Nanobody design against ribonuclease VapC

The target is ribonuclease VapC from Caldilineaceae: MTCYLLDVNLLLALADPMHVHHDRAHRWYGMTGQHAWATCPITENGFVRVASHPQYPNRPGDSAAVLGLLRQFCAHSGHVFWADDASLRTILTPNAVFTHNHVTDVYLLGLAAAHGGKLATLDQHISVSSVANGESAIEVLVV

The starting nanobody, numbered sequentially along its chain: DVQLVESGGGLVQPGGSLRLSCAASESISNVYSFAWYRQGPGEQRELVAVITSSGRIKYADSVKGRFTISRDNAKNMVYLLMSNLRPEDTAVYYCNRLMIFPWGQGTQVTVSS

Here is the predicted structure of the unmutated complex.
Amino acid sequence: MTCYLLDVNLLLALADPMHVHHDRAHRWYGMTGQHAWATCPITENGFVRVASHPQYPNRPGDSAAVLGLLRQFCAHSGHVFWADDASLRTILTPNAVFTHNHVTDVYLLGLAAAHGGKLATLDQHISVSSVANGESAIEVLVV
Amino acid sequence: DVQLVESGGGLVQPGGSLRLSCAASESISNVYSFAWYRQGPGEQRELVAVITSSGRIKYADSVKGRFTISRDNAKNMVYLLMSNLRPEDTAVYYCNRLMIFPWGQGTQVTVSS
Repeated sequence: MTCYLLDVNLLLALADPMHVHHDRAHRWYGMTGQHAWATCPITENGFVRVASHPQYPNRPGDSAAVLGLLRQFCAHSGHVFWADDASLRTILTPNAVFTHNHVTDVYLLGLAAAHGGKLATLDQHISVSSVANGESAIEVLVV
Repeated sequence: DVQLVESGGGLVQPGGSLRLSCAASESISNVYSFAWYRQGPGEQRELVAVITSSGRIKYADSVKGRFTISRDNAKNMVYLLMSNLRPEDTAVYYCNRLMIFPWGQGTQVTVSS
């Protein structure tokens, strides 16, 4: 059974029914993701930081309220926690090419590959060639 | 876990109305959002309506103007008022606070002549 590391935007889409991609995230979660999915410190911290931001359009509340939401998500029986136990220095291929604003996405792809799982994402532009076996370690939720 | 129990479904003629209820086992005042979903025969579950704690509301295009979602925090209730029902609204309707939580039994709505 494939375990899917959910990136921050996918976590937001699932948690926020007003999110523009909620319907697609909901369908994918129901069909595929619900049985085994992961968070890691980067995705957990990112979720709380973004969703608690005062300018987040559908802000659930302050950081304490959003942390409460994260706890409820992570209590789901399909959830597993992955430590950030891979290094950016070692997961990238020698020829890795990616932009500064995709560093975290490439890292999460490498972490998912190292755990034998897949990164689930809404971003179709992640450089999969930057990670060994990156093409087989990604699940892009197509609009 | 907060338990949600759906009720109010039934058999109704086209053009008729029903009000679905969603009773929560504990306080809903701090629950960020509630949503109604539905699953028709042979179909995947789809979002119907959402209401947030701040009162923002979203409807699926197929039900806009016909369905109204509301919440009563004092009674721990969420409602879906369905008007001008059509045969294609036939489905099991589910209430959920976040779609990653377990689904309840739902309540069957059947629109038929």

All structures and binding effects described here come from computation rather than measurement.

Candidate 1. L98F+F101D changes two CDR3 residues of the starting design, our first template. Leu98 packs against the target's Ala15, Leu69 and Phe73, and Phe101 against its Gln72. The candidate is a far poorer predicted binder, and the template stays. With no reliable pose, new contacts cannot be assigned. Crowding at 98 or a charge replacing the ring at 101 could be responsible, but the pair cannot separate these effects.

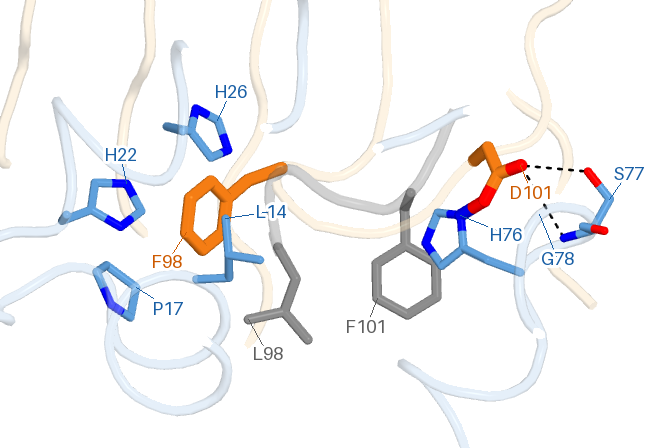
L98F+F101D near target Leu14, Pro17, His22, His26 and His76, with old side chains gray, new ones orange and target residues blue. Each close-up shows one of several predicted models, with close polar atoms joined by dashes; the discussion ignores those that don't recur across predictions.

Candidate 2. R97L replaces a CDR3 arginine that only grazes the target's Gln72. Predicted binding is about the same, so the template is kept. Leu97 finds no lasting partner, suggesting that this side chain contributes little to the interface.

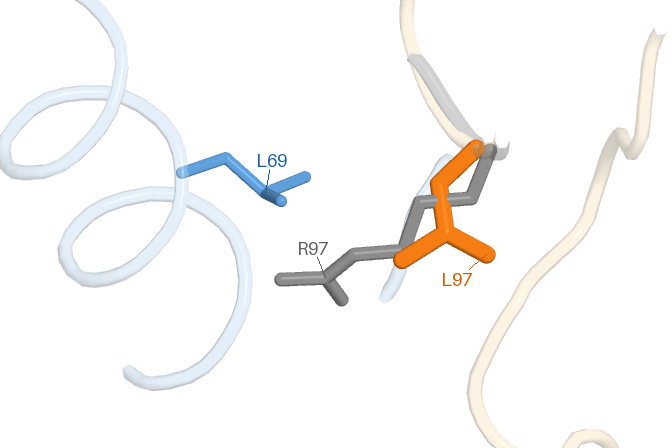
R97L beside target Leu69, with the old binder superimposed on the new pose.

Candidate 3. S33T adds a methyl group to a CDR1 serine resting on the target's Pro17. The candidate is predicted to bind about as well, and the substitution is not adopted. Thr33 still touches Pro17, while the neighbouring Tyr32 loses its hydrogen bonds to target Asp16 and the Asn58 backbone, along with its packing on Pro60. Those contacts may be worth less than they appear.

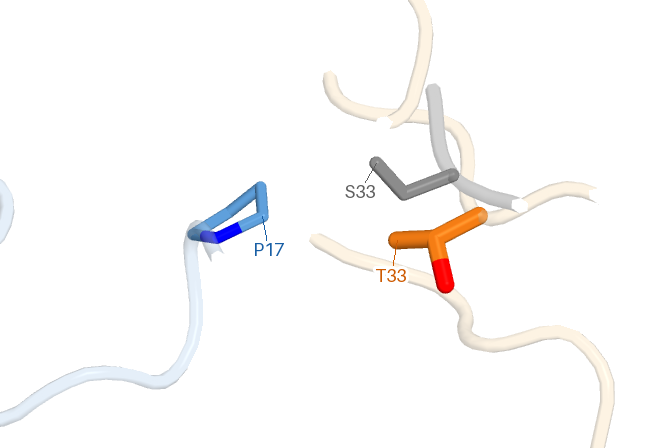
S33T next to target Pro17.

Candidate 4. R56F alters CDR2, where Arg56 lies against the target's Met18 and hydrogen-bonds to its Asn58 and the backbone of Pro57. Predicted binding is weaker, and Arg56 stays. Phe56 packs only on Asn58, and the pose shifts, taking the binder's Thr52 off Met18 and its Leu98 off Ala15. A rigid ring probably fits this partly polar loop surface less well than a flexible chain.

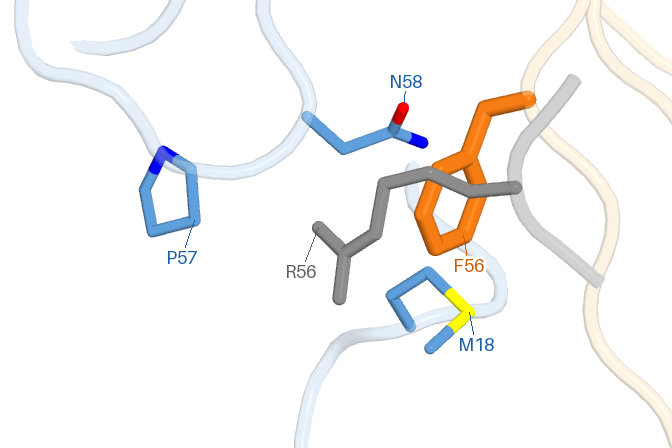
R56F with target Met18, Pro57 and Asn58.

Candidate 5. R97Q puts a neutral, polar side chain in place of the arginine that brushes target Gln72. By the model, the candidate is about as likely to bind as the template, which stands. Gln97, like leucine, makes no consistent contact, so the positive charge here seems dispensable.

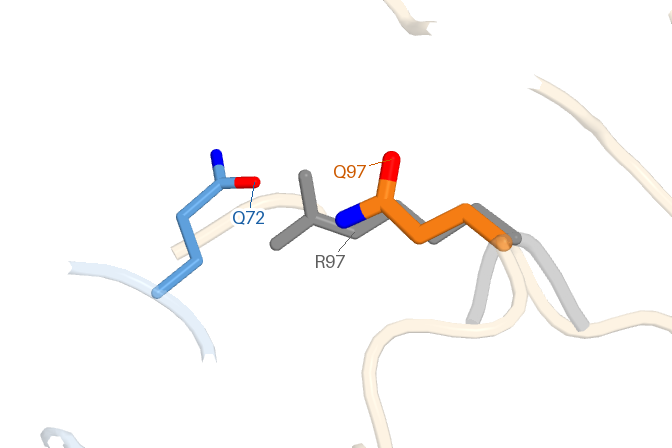
R97Q near target Gln72.

Candidate 6. T52W greatly enlarges a CDR2 residue that packs on the target's Met18. The substitution is expected to hurt and is dropped. Trp52 reaches both Pro17 and Met18, but hydrogen bonds disappear between binder Lys58 and the Pro17 backbone, and between binder Tyr32 and target Asp16. The large ring likely disturbs how its neighbours sit against this loop.

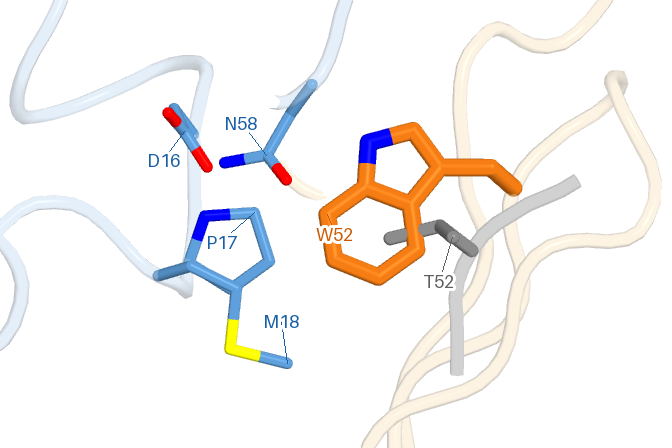
T52W among target Asp16, Pro17, Met18 and Asn58.

Candidate 7. K58W replaces the CDR2 lysine that hydrogen-bonds to the backbone of target Pro17 and lies along Met18. The candidate is predicted to bind far worse and is set aside. The model cannot place it with confidence, so any explanation is tentative. Lysine offers a slender nonpolar stem and a hydrogen-bond donor at its tip, a combination tryptophan probably cannot reproduce in the same space.

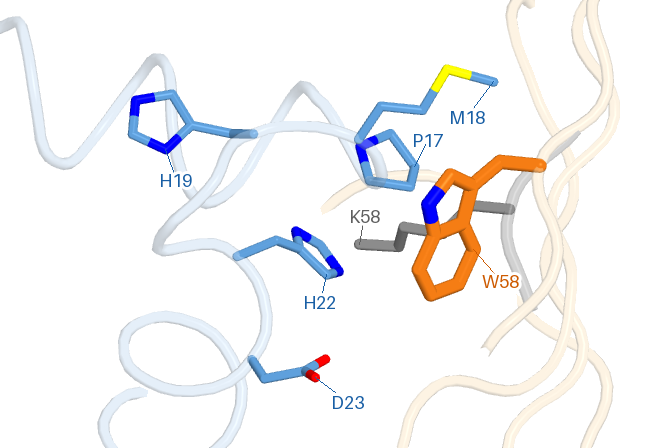
K58W with target Pro17, Met18, His19, His22 and Asp23.

Candidate 8. Y32A trims a CDR1 tyrosine that hydrogen-bonds to target Asp16 and the Asn58 backbone and packs on Asn58 and Pro60. This is a better predicted binder, and it becomes the template. Ala32 keeps only the contact with Pro60, and the binder's Leu98 loses touch with target Phe73. The contacts do not explain the gain; perhaps accommodating the ring costs more than its bonds return.

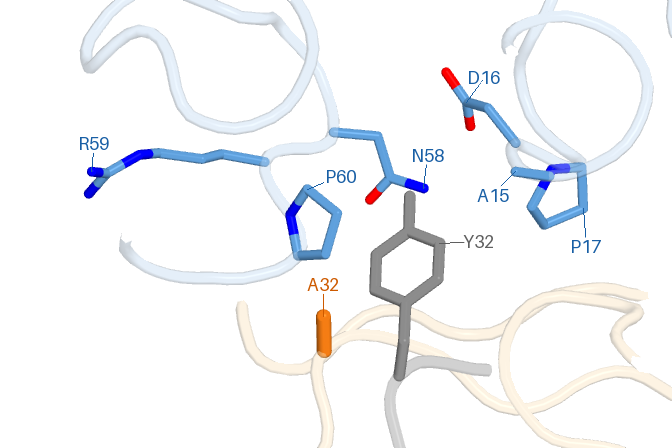
Y32A beside target Ala15, Asp16, Pro17, Asn58, Arg59 and Pro60.

Candidate 9. I100F changes a CDR3 isoleucine that, in the new template, packs against the target's Phe73. Predicted binding is stronger, and the template now carries Y32A+I100F. Phe100 keeps Phe73 and also reaches Leu14, Tyr29 and Trp37. These helix and strand residues form a hydrophobic, largely aromatic pocket, which a phenyl ring likely fills more completely than isoleucine.

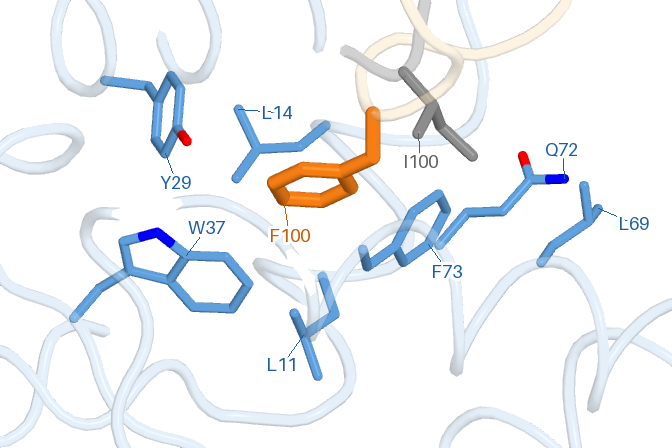
I100F among target Leu11, Leu14, Tyr29, Trp37, Leu69, Gln72 and Phe73.

Candidate 10. A32N puts an amide in CDR1 where Ala32 now only skims the target's Asn58, Arg59 and Pro60. The substitution is expected to make little difference, and alanine stays. Asn32 hydrogen-bonds to Asn58 and packs on Pro60. The new bond may simply replace one to water, a common outcome at loop surfaces.

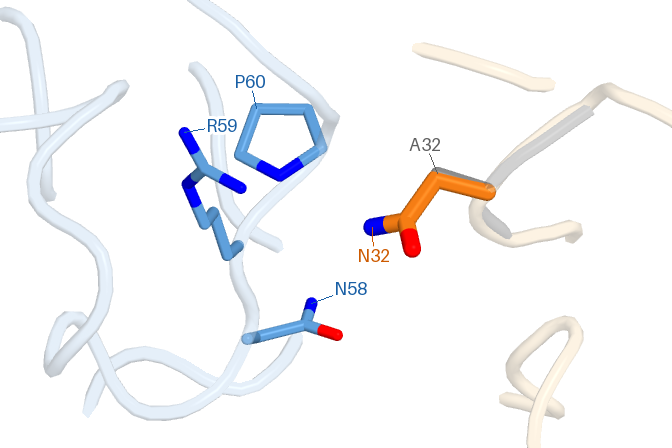
A32N near target Asn58, Arg59 and Pro60, with the old binder superimposed on the new pose.

Candidate 11. F101P replaces the CDR3 ring resting on the target's Gln72. The model makes this candidate less likely to bind, so Phe101 is retained. Pro101 touches target His76 instead, and the binder's Thr52 comes off Met18. Losing the broad aromatic face against the helix may be the cost, although proline also constrains the backbone of CDR3.

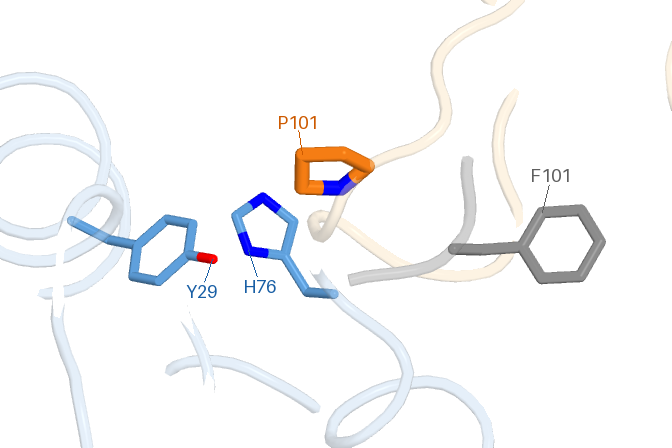
F101P with target Tyr29 and His76, the old binder superimposed on the new pose.

Candidate 12. R56K keeps the positive charge of a CDR2 residue that, in this template, packs on target Met18. Predicted binding is essentially unchanged, as is the template. Lys56 holds no stable contact, so arginine's interactions appear optional. That suggests the earlier phenylalanine suffered from its rigid bulk or missing charge more than from lost hydrogen bonds.

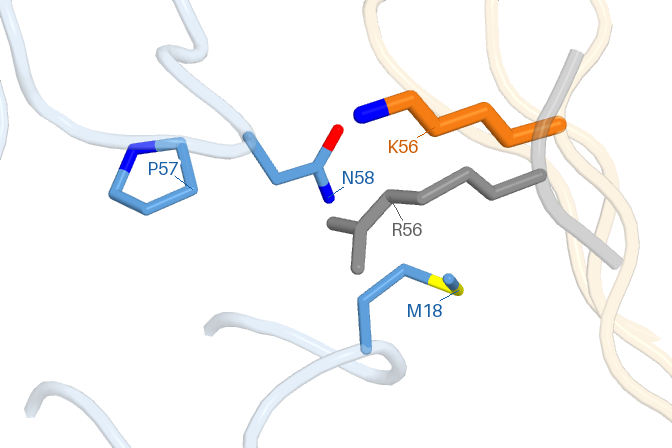
R56K near target Met18, Pro57 and Asn58.

Candidate 13. A32S adds a hydroxyl to the CDR1 alanine lightly touching target Asn58, Arg59 and Pro60. It is a comparable predicted binder and is not carried forward. Ser32 packs on Pro60. With alanine, asparagine and serine faring alike, modest size seems to matter more here than polarity.

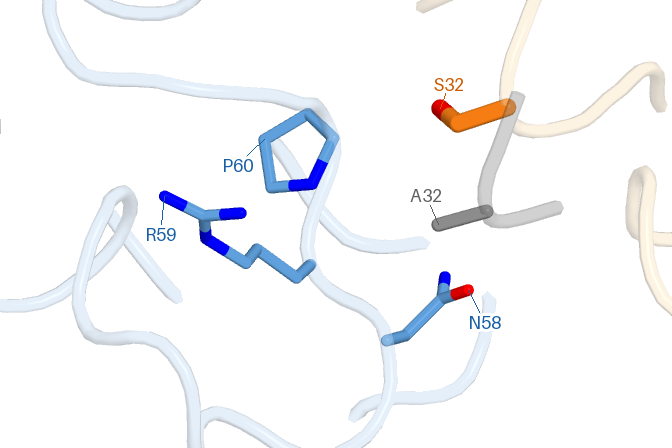
A32S beside target Asn58, Arg59 and Pro60.

Candidate 14. T52H brings a polar ring to the CDR2 position where threonine meets target Met18. The candidate is predicted to bind worse, and Thr52 remains. His52 hydrogen-bonds to the backbone of target Asn58 and Arg59 but gives up Met18, and the backbone of framework Arg45 loses its bond to target His26. Since tryptophan keeps Met18 and also lowers predicted binding, ring bulk is the likelier shared problem.

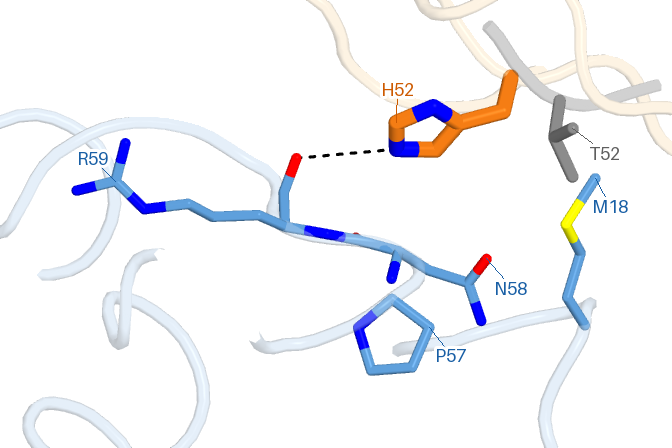
T52H with target Met18, Pro57, Asn58 and Arg59.

Candidate 15. L98G+M99S shrinks adjacent CDR3 residues: Leu98, which packs on target Ala15, Leu69 and Phe73, and Met99, which packs on Leu14, His26 and Tyr29. Predicted binding is far stronger, and both substitutions enter the template. Gly98 only grazes Leu14, Ala15 and Pro17. Ser99 hydrogen-bonds to the Leu14 backbone, including through its own main chain, and to His26, while still packing on Leu14 and Tyr29. Elsewhere, binder Phe100 reaches target Leu6, Ser33 bonds to Asn58, and Leu47 meets Asp23. The smaller residues probably let CDR3 settle closer to the target, though neither can be credited alone.

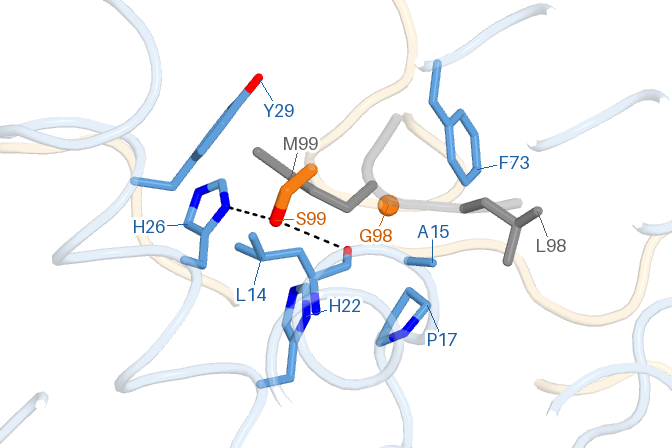
L98G+M99S among target Leu14, Ala15, Pro17, His22, His26, Tyr29 and Phe73.

The best design overall carries Y32A+L98G+M99S+I100F. It is a far better predicted binder than the starting nanobody, with a confidently modelled interface.

Its sequence is: DVQLVESGGGLVQPGGSLRLSCAASESISNVASFAWYRQGPGEQRELVAVITSSGRIKYADSVKGRFTISRDNAKNMVYLLMSNLRPEDTAVYYCNRGSFFPWGQGTQVTVSS

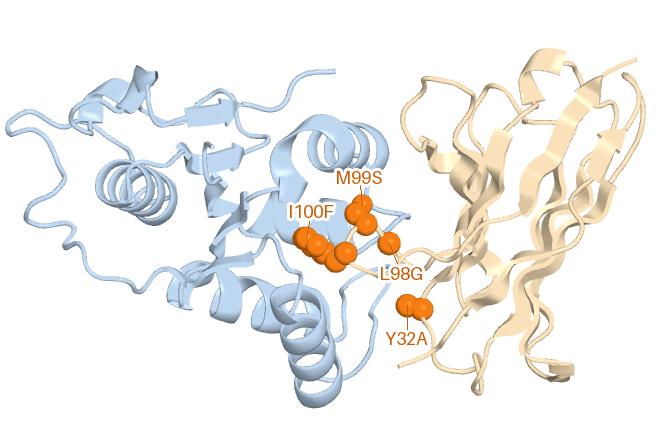
The final complex, with the target pale blue, the binder pale orange and side chains that differ from the start as orange spheres.

Against this target, the predictions favor a CDR3 that fits closely and supplies aromatic bulk in the right place. Phe100 occupies the pocket lined by target Leu6, Leu11, Leu14, Ala15, Tyr29, Trp37 and Phe73, and Phe101 covers Leu69, Gln72 and Phe73. Just before them, the small Gly98 and Ser99 are favored as a pair, with serine bonding to the Leu14 backbone and His26.

Around the target's Pro17 and Met18, the predictions favor a compact threonine at binder position 52, lysine at 58, and arginine or lysine at 56. Position 32, facing Pro60, is best kept small, while 97 tolerates charged, polar and nonpolar side chains. Framework Tyr37, Arg45, Leu47 and Trp103 add contacts around target His22, Asp23 and His26, although they were never varied.

The predictions argue against rings at binder positions 32, 52, 56 and 58, proline at 101, and the L98F+F101D combination. Extra hydrogen bonds to the target's Asn58 loop bring no predicted gain by themselves, so fit should be judged before the number of contacts.